The target is the transcription factor Pcc1 from Nitrososphaerota.

Target sequence: MTPNSPTPPEISAFIQIRFKKKNEMYAVLRSLIADNTDFPNGLSIEMSPRDDDNNLLLCLSSKVGFETLLNTINELLEHISIAQKVISHA

Starting minibinder sequence: PSEFEEMERRLDERLRELLRKFEELADPDDPVEADSRVNVEPQSEGEGEPPSPKVTLEIFIRRKPAAQ

Folding the sequences together gives this model.
Amino acid sequence: MTPNSPTPPEISAFIQIRFKKKNEMYAVLRSLIADNTDFPNGLSIEMSPRDDDNNLLLCLSSKVGFETLLNTINELLEHISIAQKVISHA
Amino acid sequence: PSEFEEMERRLDERLRELLRKFEELADPDDPVEADSRVNVEPQSEGEGEPPSPKVTLEIFIRRKPAAQ
Repeated sequence: MTPNSPTPPEISAFIQIRFKKKNEMYAVLRSLIADNTDFPNGLSIEMSPRDDDNNLLLCLSSKVGFETLLNTINELLEHISIAQKVISHA
Repeated sequence: PSEFEEMERRLDERLRELLRKFEELADPDDPVEADSRVNVEPQSEGEGEPPSPKVTLEIFIRRKPAAQ
């Protein structure tokens, strides 16, 4: 059964975050996993740490619209900022 | 300007504004620079389907100020 759903735009977002230290990257990664377990239907996120250069790649895909994706990006960035401040304090 | 170019420009504006607020929230003792790129392309449709936008956002976050 194919309900009358619109063909959503194909929306991809790639966020690259460069950290000074590997443990900072993994601490932020753990924080993001813990805080973002409930994604809207049609939005997915993959998180890929890269040990060689401490680069955390976040790959987001959305089939539910741009506004939902922007809200998720804003929330992710806020969590990253908070996590970086905590790590810098340590 | 095409619909896709106008969409790209508006999305770029919104994304840059979001990132500017993010940079303002960063610790001044550990400043971050966030750059972004937005690409909106018409997606080639198969048979009889209207074109749909393919939207790609790229966000780069690093520890140093960037001059373009």

All structures and outcomes here are computed predictions, and none has been tested by experiment.

The first trial changes the binder's D to E at position 27 and E to F at position 58. D27 sits in a loop with no lasting target contact, while E58, on the second strand, grazes target F14. Following these substitutions, predicted binding is essentially unaltered. E27 just reaches target K85 and H89, and F58 rests against F14. The aromatic pairing apparently adds little, and the starting design remains the baseline.

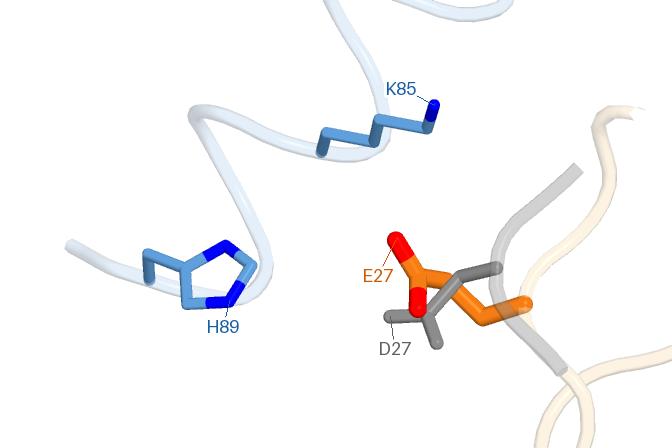
D to E at position 27, with the old side chain gray, the new one orange, and target K85 and H89 blue. Throughout, dashed lines are the polar contacts of just the one model drawn; the text counts only contacts that most of the models share.

Trial 2 makes L to I at position 18 and R to Q at position 63. L18, on the binder's first helix, touches target N74. R63, on its second strand, forms a salt bridge with target E24 but lies against the similarly charged K20. The pair leaves the design a stronger predicted binder, and both substitutions enter the baseline. I18 touches target L70 as well as N74. Q63 contacts target F19 and K20, hydrogen-bonds to E24 and the K20 backbone, and pairs its own backbone with that of R18. Relief of charge repulsion is a plausible reason, though the helix packing may also contribute.

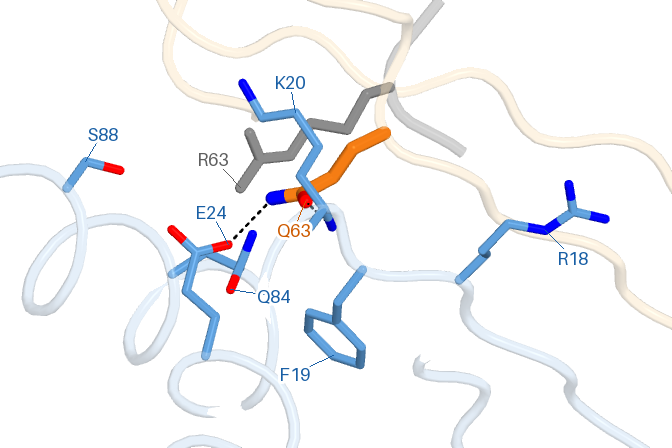
R to Q at position 63, with target R18, F19, K20 and E24.

Trial 3 stays on the second strand, with T to K at position 56 and R to K at position 62. T56 leans on target F14, and R62 brushes target R18. The bottom line is that predicted binding is unaffected, so the baseline stands. Each lysine reproduces its predecessor's contact, suggesting that neither site depends on the original side chain.

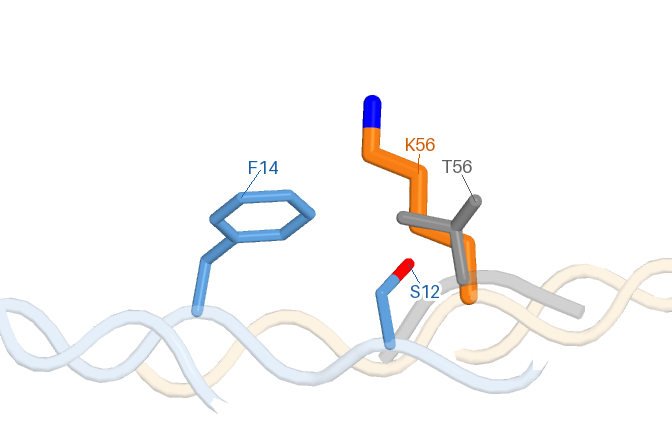
T to K at position 56, beside target S12 and F14.

Next come V to F at position 55 and I to V at position 59. Both binder residues pair with a target strand through backbone hydrogen bonds, V55 with E10 and S12, and I59 with F14 and Q16. The valine also touches target I11, and the isoleucine I15 and I73. For this variant, we'd expect binding on par with the baseline's, and it is set aside. The pairing survives, F55 adds target P9, and V59 loses I73. These differences may be minor or may cancel.

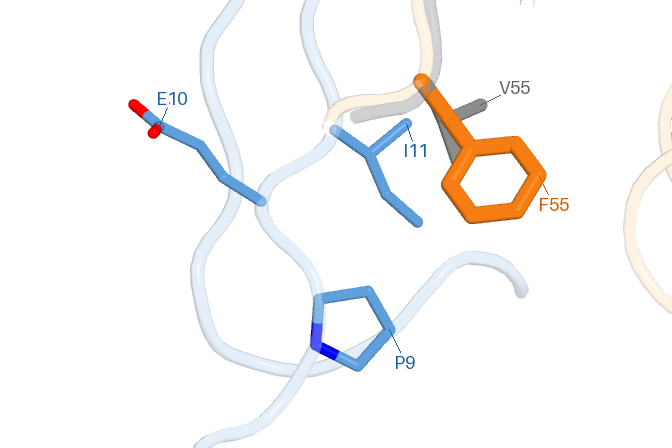
V to F at position 55, with target P9, E10 and I11.

Trial 5 combines F to G at position 22 with L to K at position 57. From the binder's helix, F22 nestles against target L77, I80 and S81. L57 touches target A13 and pairs with the backbone of S12 and F14. The upshot is a variant predicted to bind far worse, and it is dropped. It cannot be placed reliably on the target, so there are no new contacts to read. Glycine removes a large hydrophobic group and tends to destabilize helices, while lysine brings charge to a nonpolar contact. Either could be responsible.

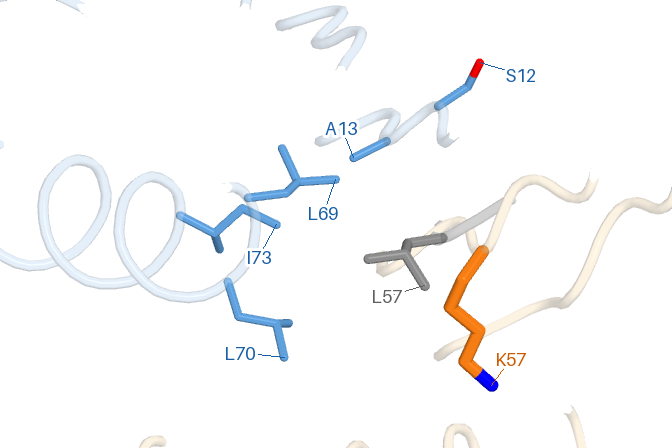
L to K at position 57, with the variant overlaid on the earlier pose near target A13, L69, L70 and I73.

Trial 6 makes I to V at position 18, which touches target L70 and N74, and L to F at position 57, over target A13. After these substitutions, modelled binding is about the same, and the baseline holds. V18 keeps only N74. F57 preserves the strand pairing and spreads across target I11, A13, L69 and L70, while binder P53 gains a backbone hydrogen bond with target E10. There seems to be room for a larger hydrophobe at 57, with no net benefit in this combination.

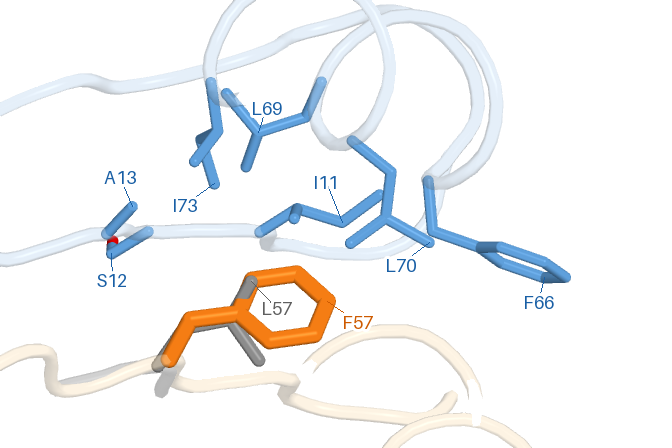
L to F at position 57, among target I11, A13, L69 and L70.

In trial 7, I to Y at position 18 accompanies I to M at position 61. I18 lies against target L70 and N74, while I61 touches target I17 and pairs with the backbone of Q16 and R18. This leaves the design a weaker predicted binder, so neither is kept. Y18 loses N74, and M61 retains its contacts and adds target L77. Elsewhere, binder L57 gains target F66, and binder Q63 loses target F19. The longer side chains may disturb the fit, but their effects cannot be separated.

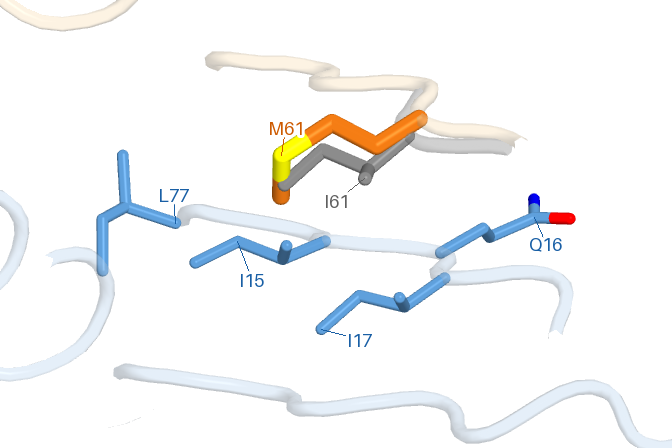
I to M at position 61, with target I15, Q16, I17 and L77.

Trial 8 introduces L to Q at position 11 and T to I at position 56. L11, on the helix, contacts target F66, and T56 contacts target F14. The net result is poorer predicted binding, and the baseline stays. Q11 touches target F66 and L70, and I56 remains on F14. Binder L15 also reaches L70, while binder R14 trades its salt bridge with target E67 for a hydrogen bond to N71. A polar amide probably suits this hydrophobic patch less well than leucine, although a cost from I56 is not excluded.

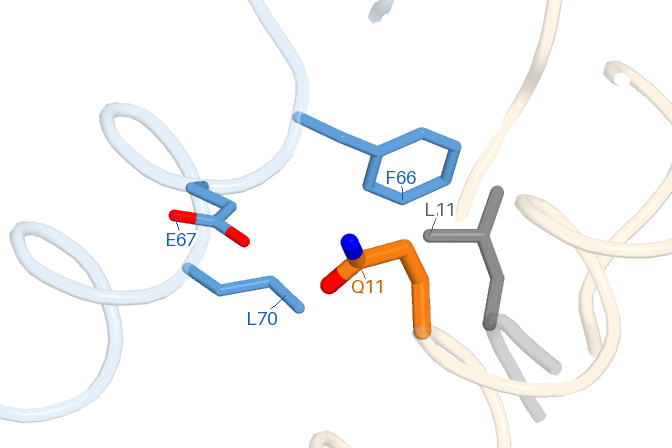
L to Q at position 11, facing target F66, E67 and L70.

Trial 9 pairs L to R at position 57 with R to K at position 62. L57 sits on target A13 within the paired strand, and R62 skims target R18. We'd expect this variant to bind far more weakly than the baseline, and it is discarded. No trustworthy binding arrangement emerges. Because K62 is tolerated in trial 3, R57 is the likely cause, presumably because its charge would be buried among hydrophobic target residues.

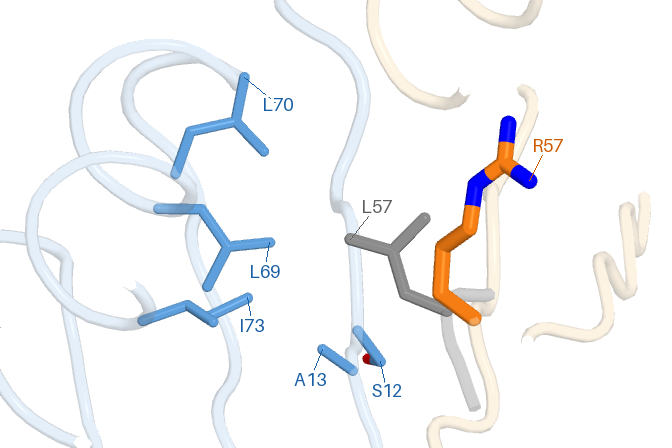
L to R at position 57, with target A13, L69, L70 and I73.

Trial 10 shortens side chains with L to A at position 25 and R to A at position 62. The backbone of L25, in the helix, hydrogen-bonds to target K85, and R62 has only its glancing contact with target R18. What this comes to is about the same predicted binding, with no change of baseline. The alanines preserve both interactions, which makes sense at 25 because a backbone bond does not require leucine.

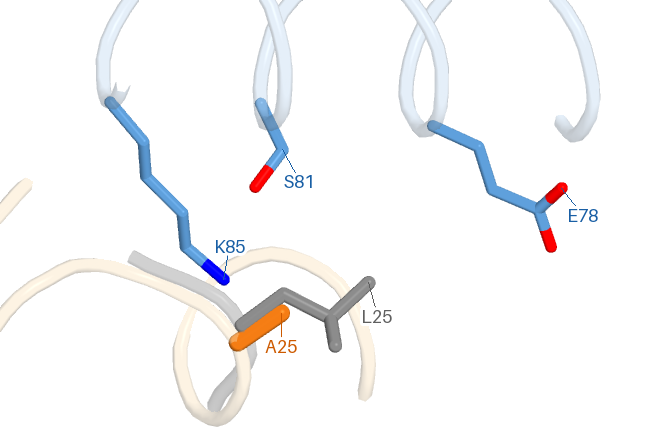
L to A at position 25, near target E78, S81 and K85.

Trial 11 takes E to F at position 58, at the edge of target F14, with Q to A at position 63, which engages target R18, F19, K20 and E24. Following the pair, computed binding is effectively unchanged, and neither is adopted. F58 again settles on F14, while A63 retains only a contact with K20. Unless F58 compensates, glutamine's hydrogen bonds look dispensable, hinting that any benefit at 63 in trial 2 comes from removing arginine.

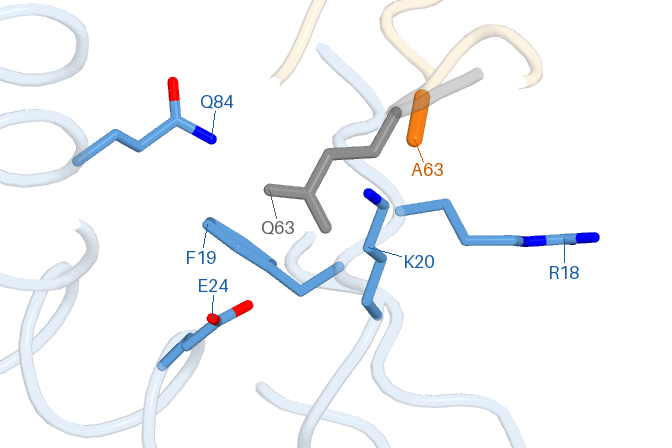
Q to A at position 63, with target R18, F19, K20 and E24.

Trial 12 makes I to V at position 18 and A to G at position 66. I18 meets target L70 and N74, and the binder's loop residue A66 grazes target K20. The substitutions leave an equally good predicted binder, so the baseline is retained. V18 holds both contacts this time, G66 has no persistent partner, and the backbone of binder L25 gains a hydrogen bond to target S81. A smaller branched side chain appears sufficient at 18.

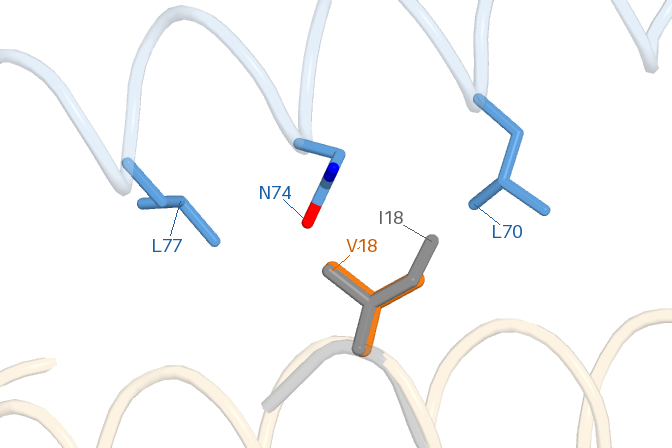
I to V at position 18, beside target L70, N74 and L77.

Trial 13 alters strand neighbors, F to L at position 60 and I to Y at position 61. F60 lies on target Q16, and I61 on target I17. On balance, predicted binding is poorer, and the variant is dropped. L60 scarcely reaches Q16, while Y61 keeps its strand contacts and adds target L77. Binder F22 exchanges target I80 for E78. As with methionine, a larger residue at 61 may crowd the interface, though the lost ring at 60 could matter too.

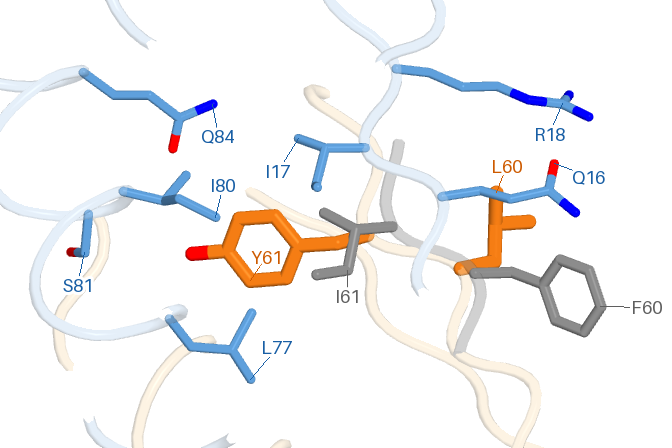
I to Y at position 61 and F to L at position 60, with target Q16, I17, L77 and I80.

Trial 14 moves to the binder's loops, with E to Q at position 45 and K to V at position 64. E45 has no stable target contact, and K64 lightly touches target K20. Here we'd expect stronger binding than the baseline's, and both substitutions are carried forward. Q45 hydrogen-bonds to target T7, while V64 still only brushes K20. The gain could reflect the new bond, the removal of another positive charge near K20, or both.

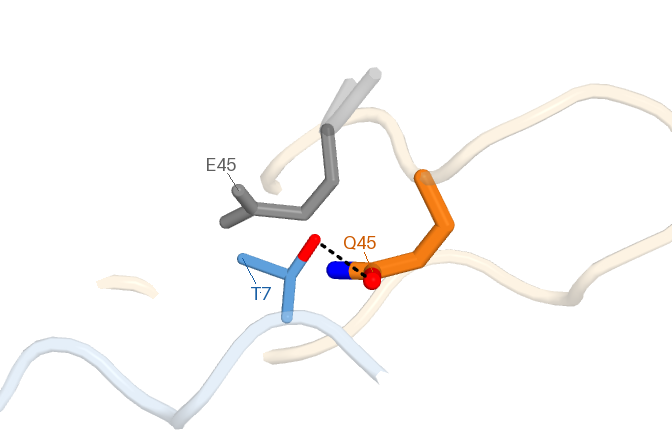
E to Q at position 45 beside target T7, with the old binder overlaid on the new pose.

Trial 15 makes L to I at position 25 and D to L at position 30. L25 bonds through its backbone to target K85. D30, in a loop, forms a salt bridge with target K20 and a hydrogen bond with S88. The upshot is worse predicted binding, so the baseline stands. I25 keeps its bond and adds target E78 and S81, L30 rests on Q84 and S88, and binder D27 meets K85. The extra packing probably fails to repay the loss of the aspartate's polar interactions, though isoleucine is also less comfortable than leucine in a helix.

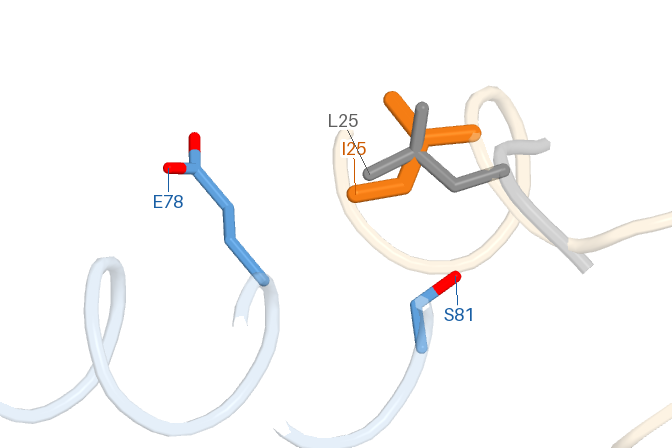
L to I at position 25, with target E78 and S81.

Trial 16 combines K to S at position 21 with I to V at position 59. K21, on the helix, forms a salt bridge with target E78, and I59 contacts target I15 and I73. Following these substitutions, predicted binding is much the same, and neither is kept. S21 loses steady contact, and V59 again gives up I73 while holding I15 and the strand pairing. Neither lost interaction seems essential.

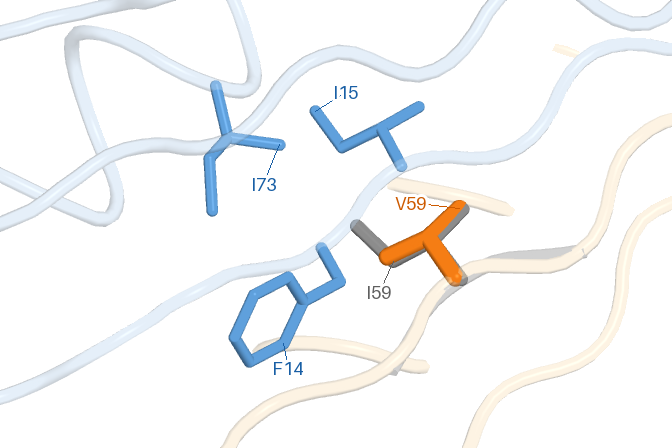
I to V at position 59, with target F14, I15 and I73.

Trial 17 brings F to L at position 22 and K to N at position 54. F22 spans target L77, I80 and S81, and K54, on the second strand, lies against target E10. This leaves a weaker predicted binder, which is set aside. L22 reaches only L77, and N54 hardly meets E10. Binder L15 and I61 gain target L70 and L77 respectively, but the hydrogen bonds from Q45 to target T7 and from Q63 to target E24 disappear. Leucine may underfill the ring's site, with N54 possibly adding to the cost.

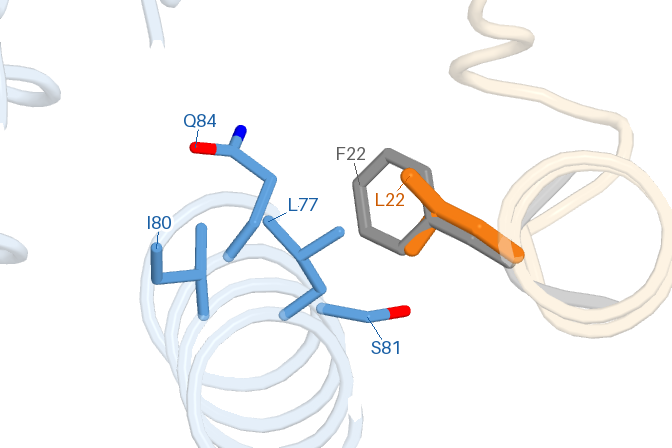
F to L at position 22, facing target L77, I80 and S81.

Trial 18 makes F to S at position 22 and R to M at position 62. F22 covers target L77, I80 and S81, and in this baseline R62 rests against target R18. The bottom line is far poorer predicted binding, and the baseline is kept. M62 maintains its contact, but S22 only grazes L77. Binder I18 shifts from target N74 to I73, and binder R10 and R14 pick up target F66 and N71 respectively. The hydrogen bonds to target K85 and T7 are lost. Since position 62 tolerates lysine and alanine, the missing phenylalanine is the likelier cause.

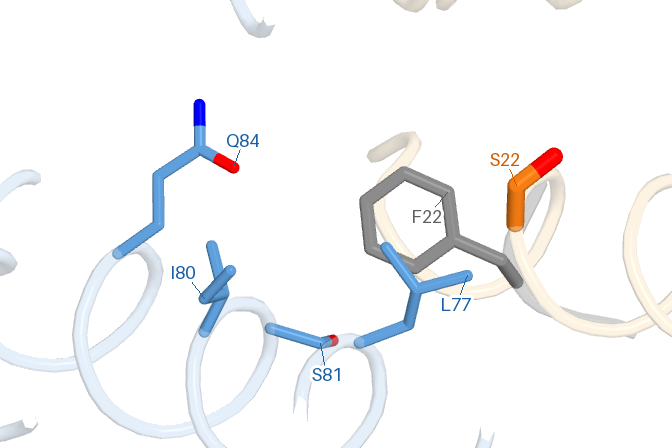
F to S at position 22, facing target L77, I80 and S81.

The best design overall is therefore that of trial 14, carrying L to I at position 18, E to Q at position 45, R to Q at position 63 and K to V at position 64. It is predicted to bind far better than the start, with a confidently modelled interface.

Final sequence: PSEFEEMERRLDERLREILRKFEELADPDDPVEADSRVNVEPQSQGEGEPPSPKVTLEIFIRQVPAAQ

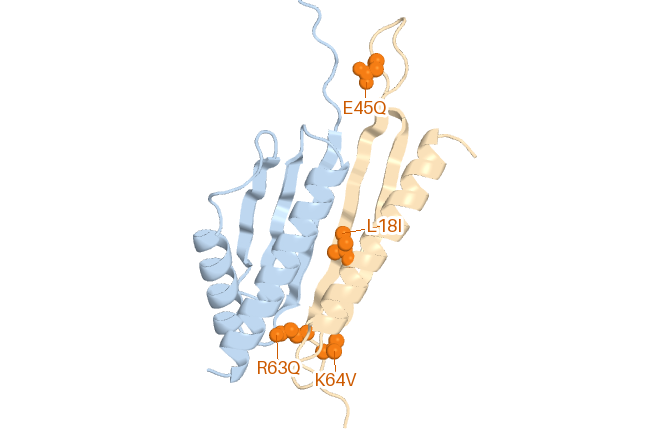
The final complex, with the target pale blue, the binder pale orange and the substituted side chains as orange spheres.

The predictions favor a binder that pairs its strand, from position 55 to 63, with target E10 through R18, and lays a helix along the target's F66 to K85 face. The clearest preferences are phenylalanine at binder position 22 and a hydrophobe, leucine or phenylalanine, at 57. Variants with a tiny residue at 22 or a positive charge at 57 fare worst.

More tentatively, since substitutions come in pairs, the predictions favor leucine at binder position 11, isoleucine or valine at 18 and 59, phenylalanine at 60, and isoleucine over longer residues at 61. Near target K20, they favor keeping binder D30 and avoiding positive charge at 63 and 64, while glutamine at 45 offers a partner for target T7. Binder positions 58 and 62 appear permissive, and added contacts alone are a poor guide to better predicted binding.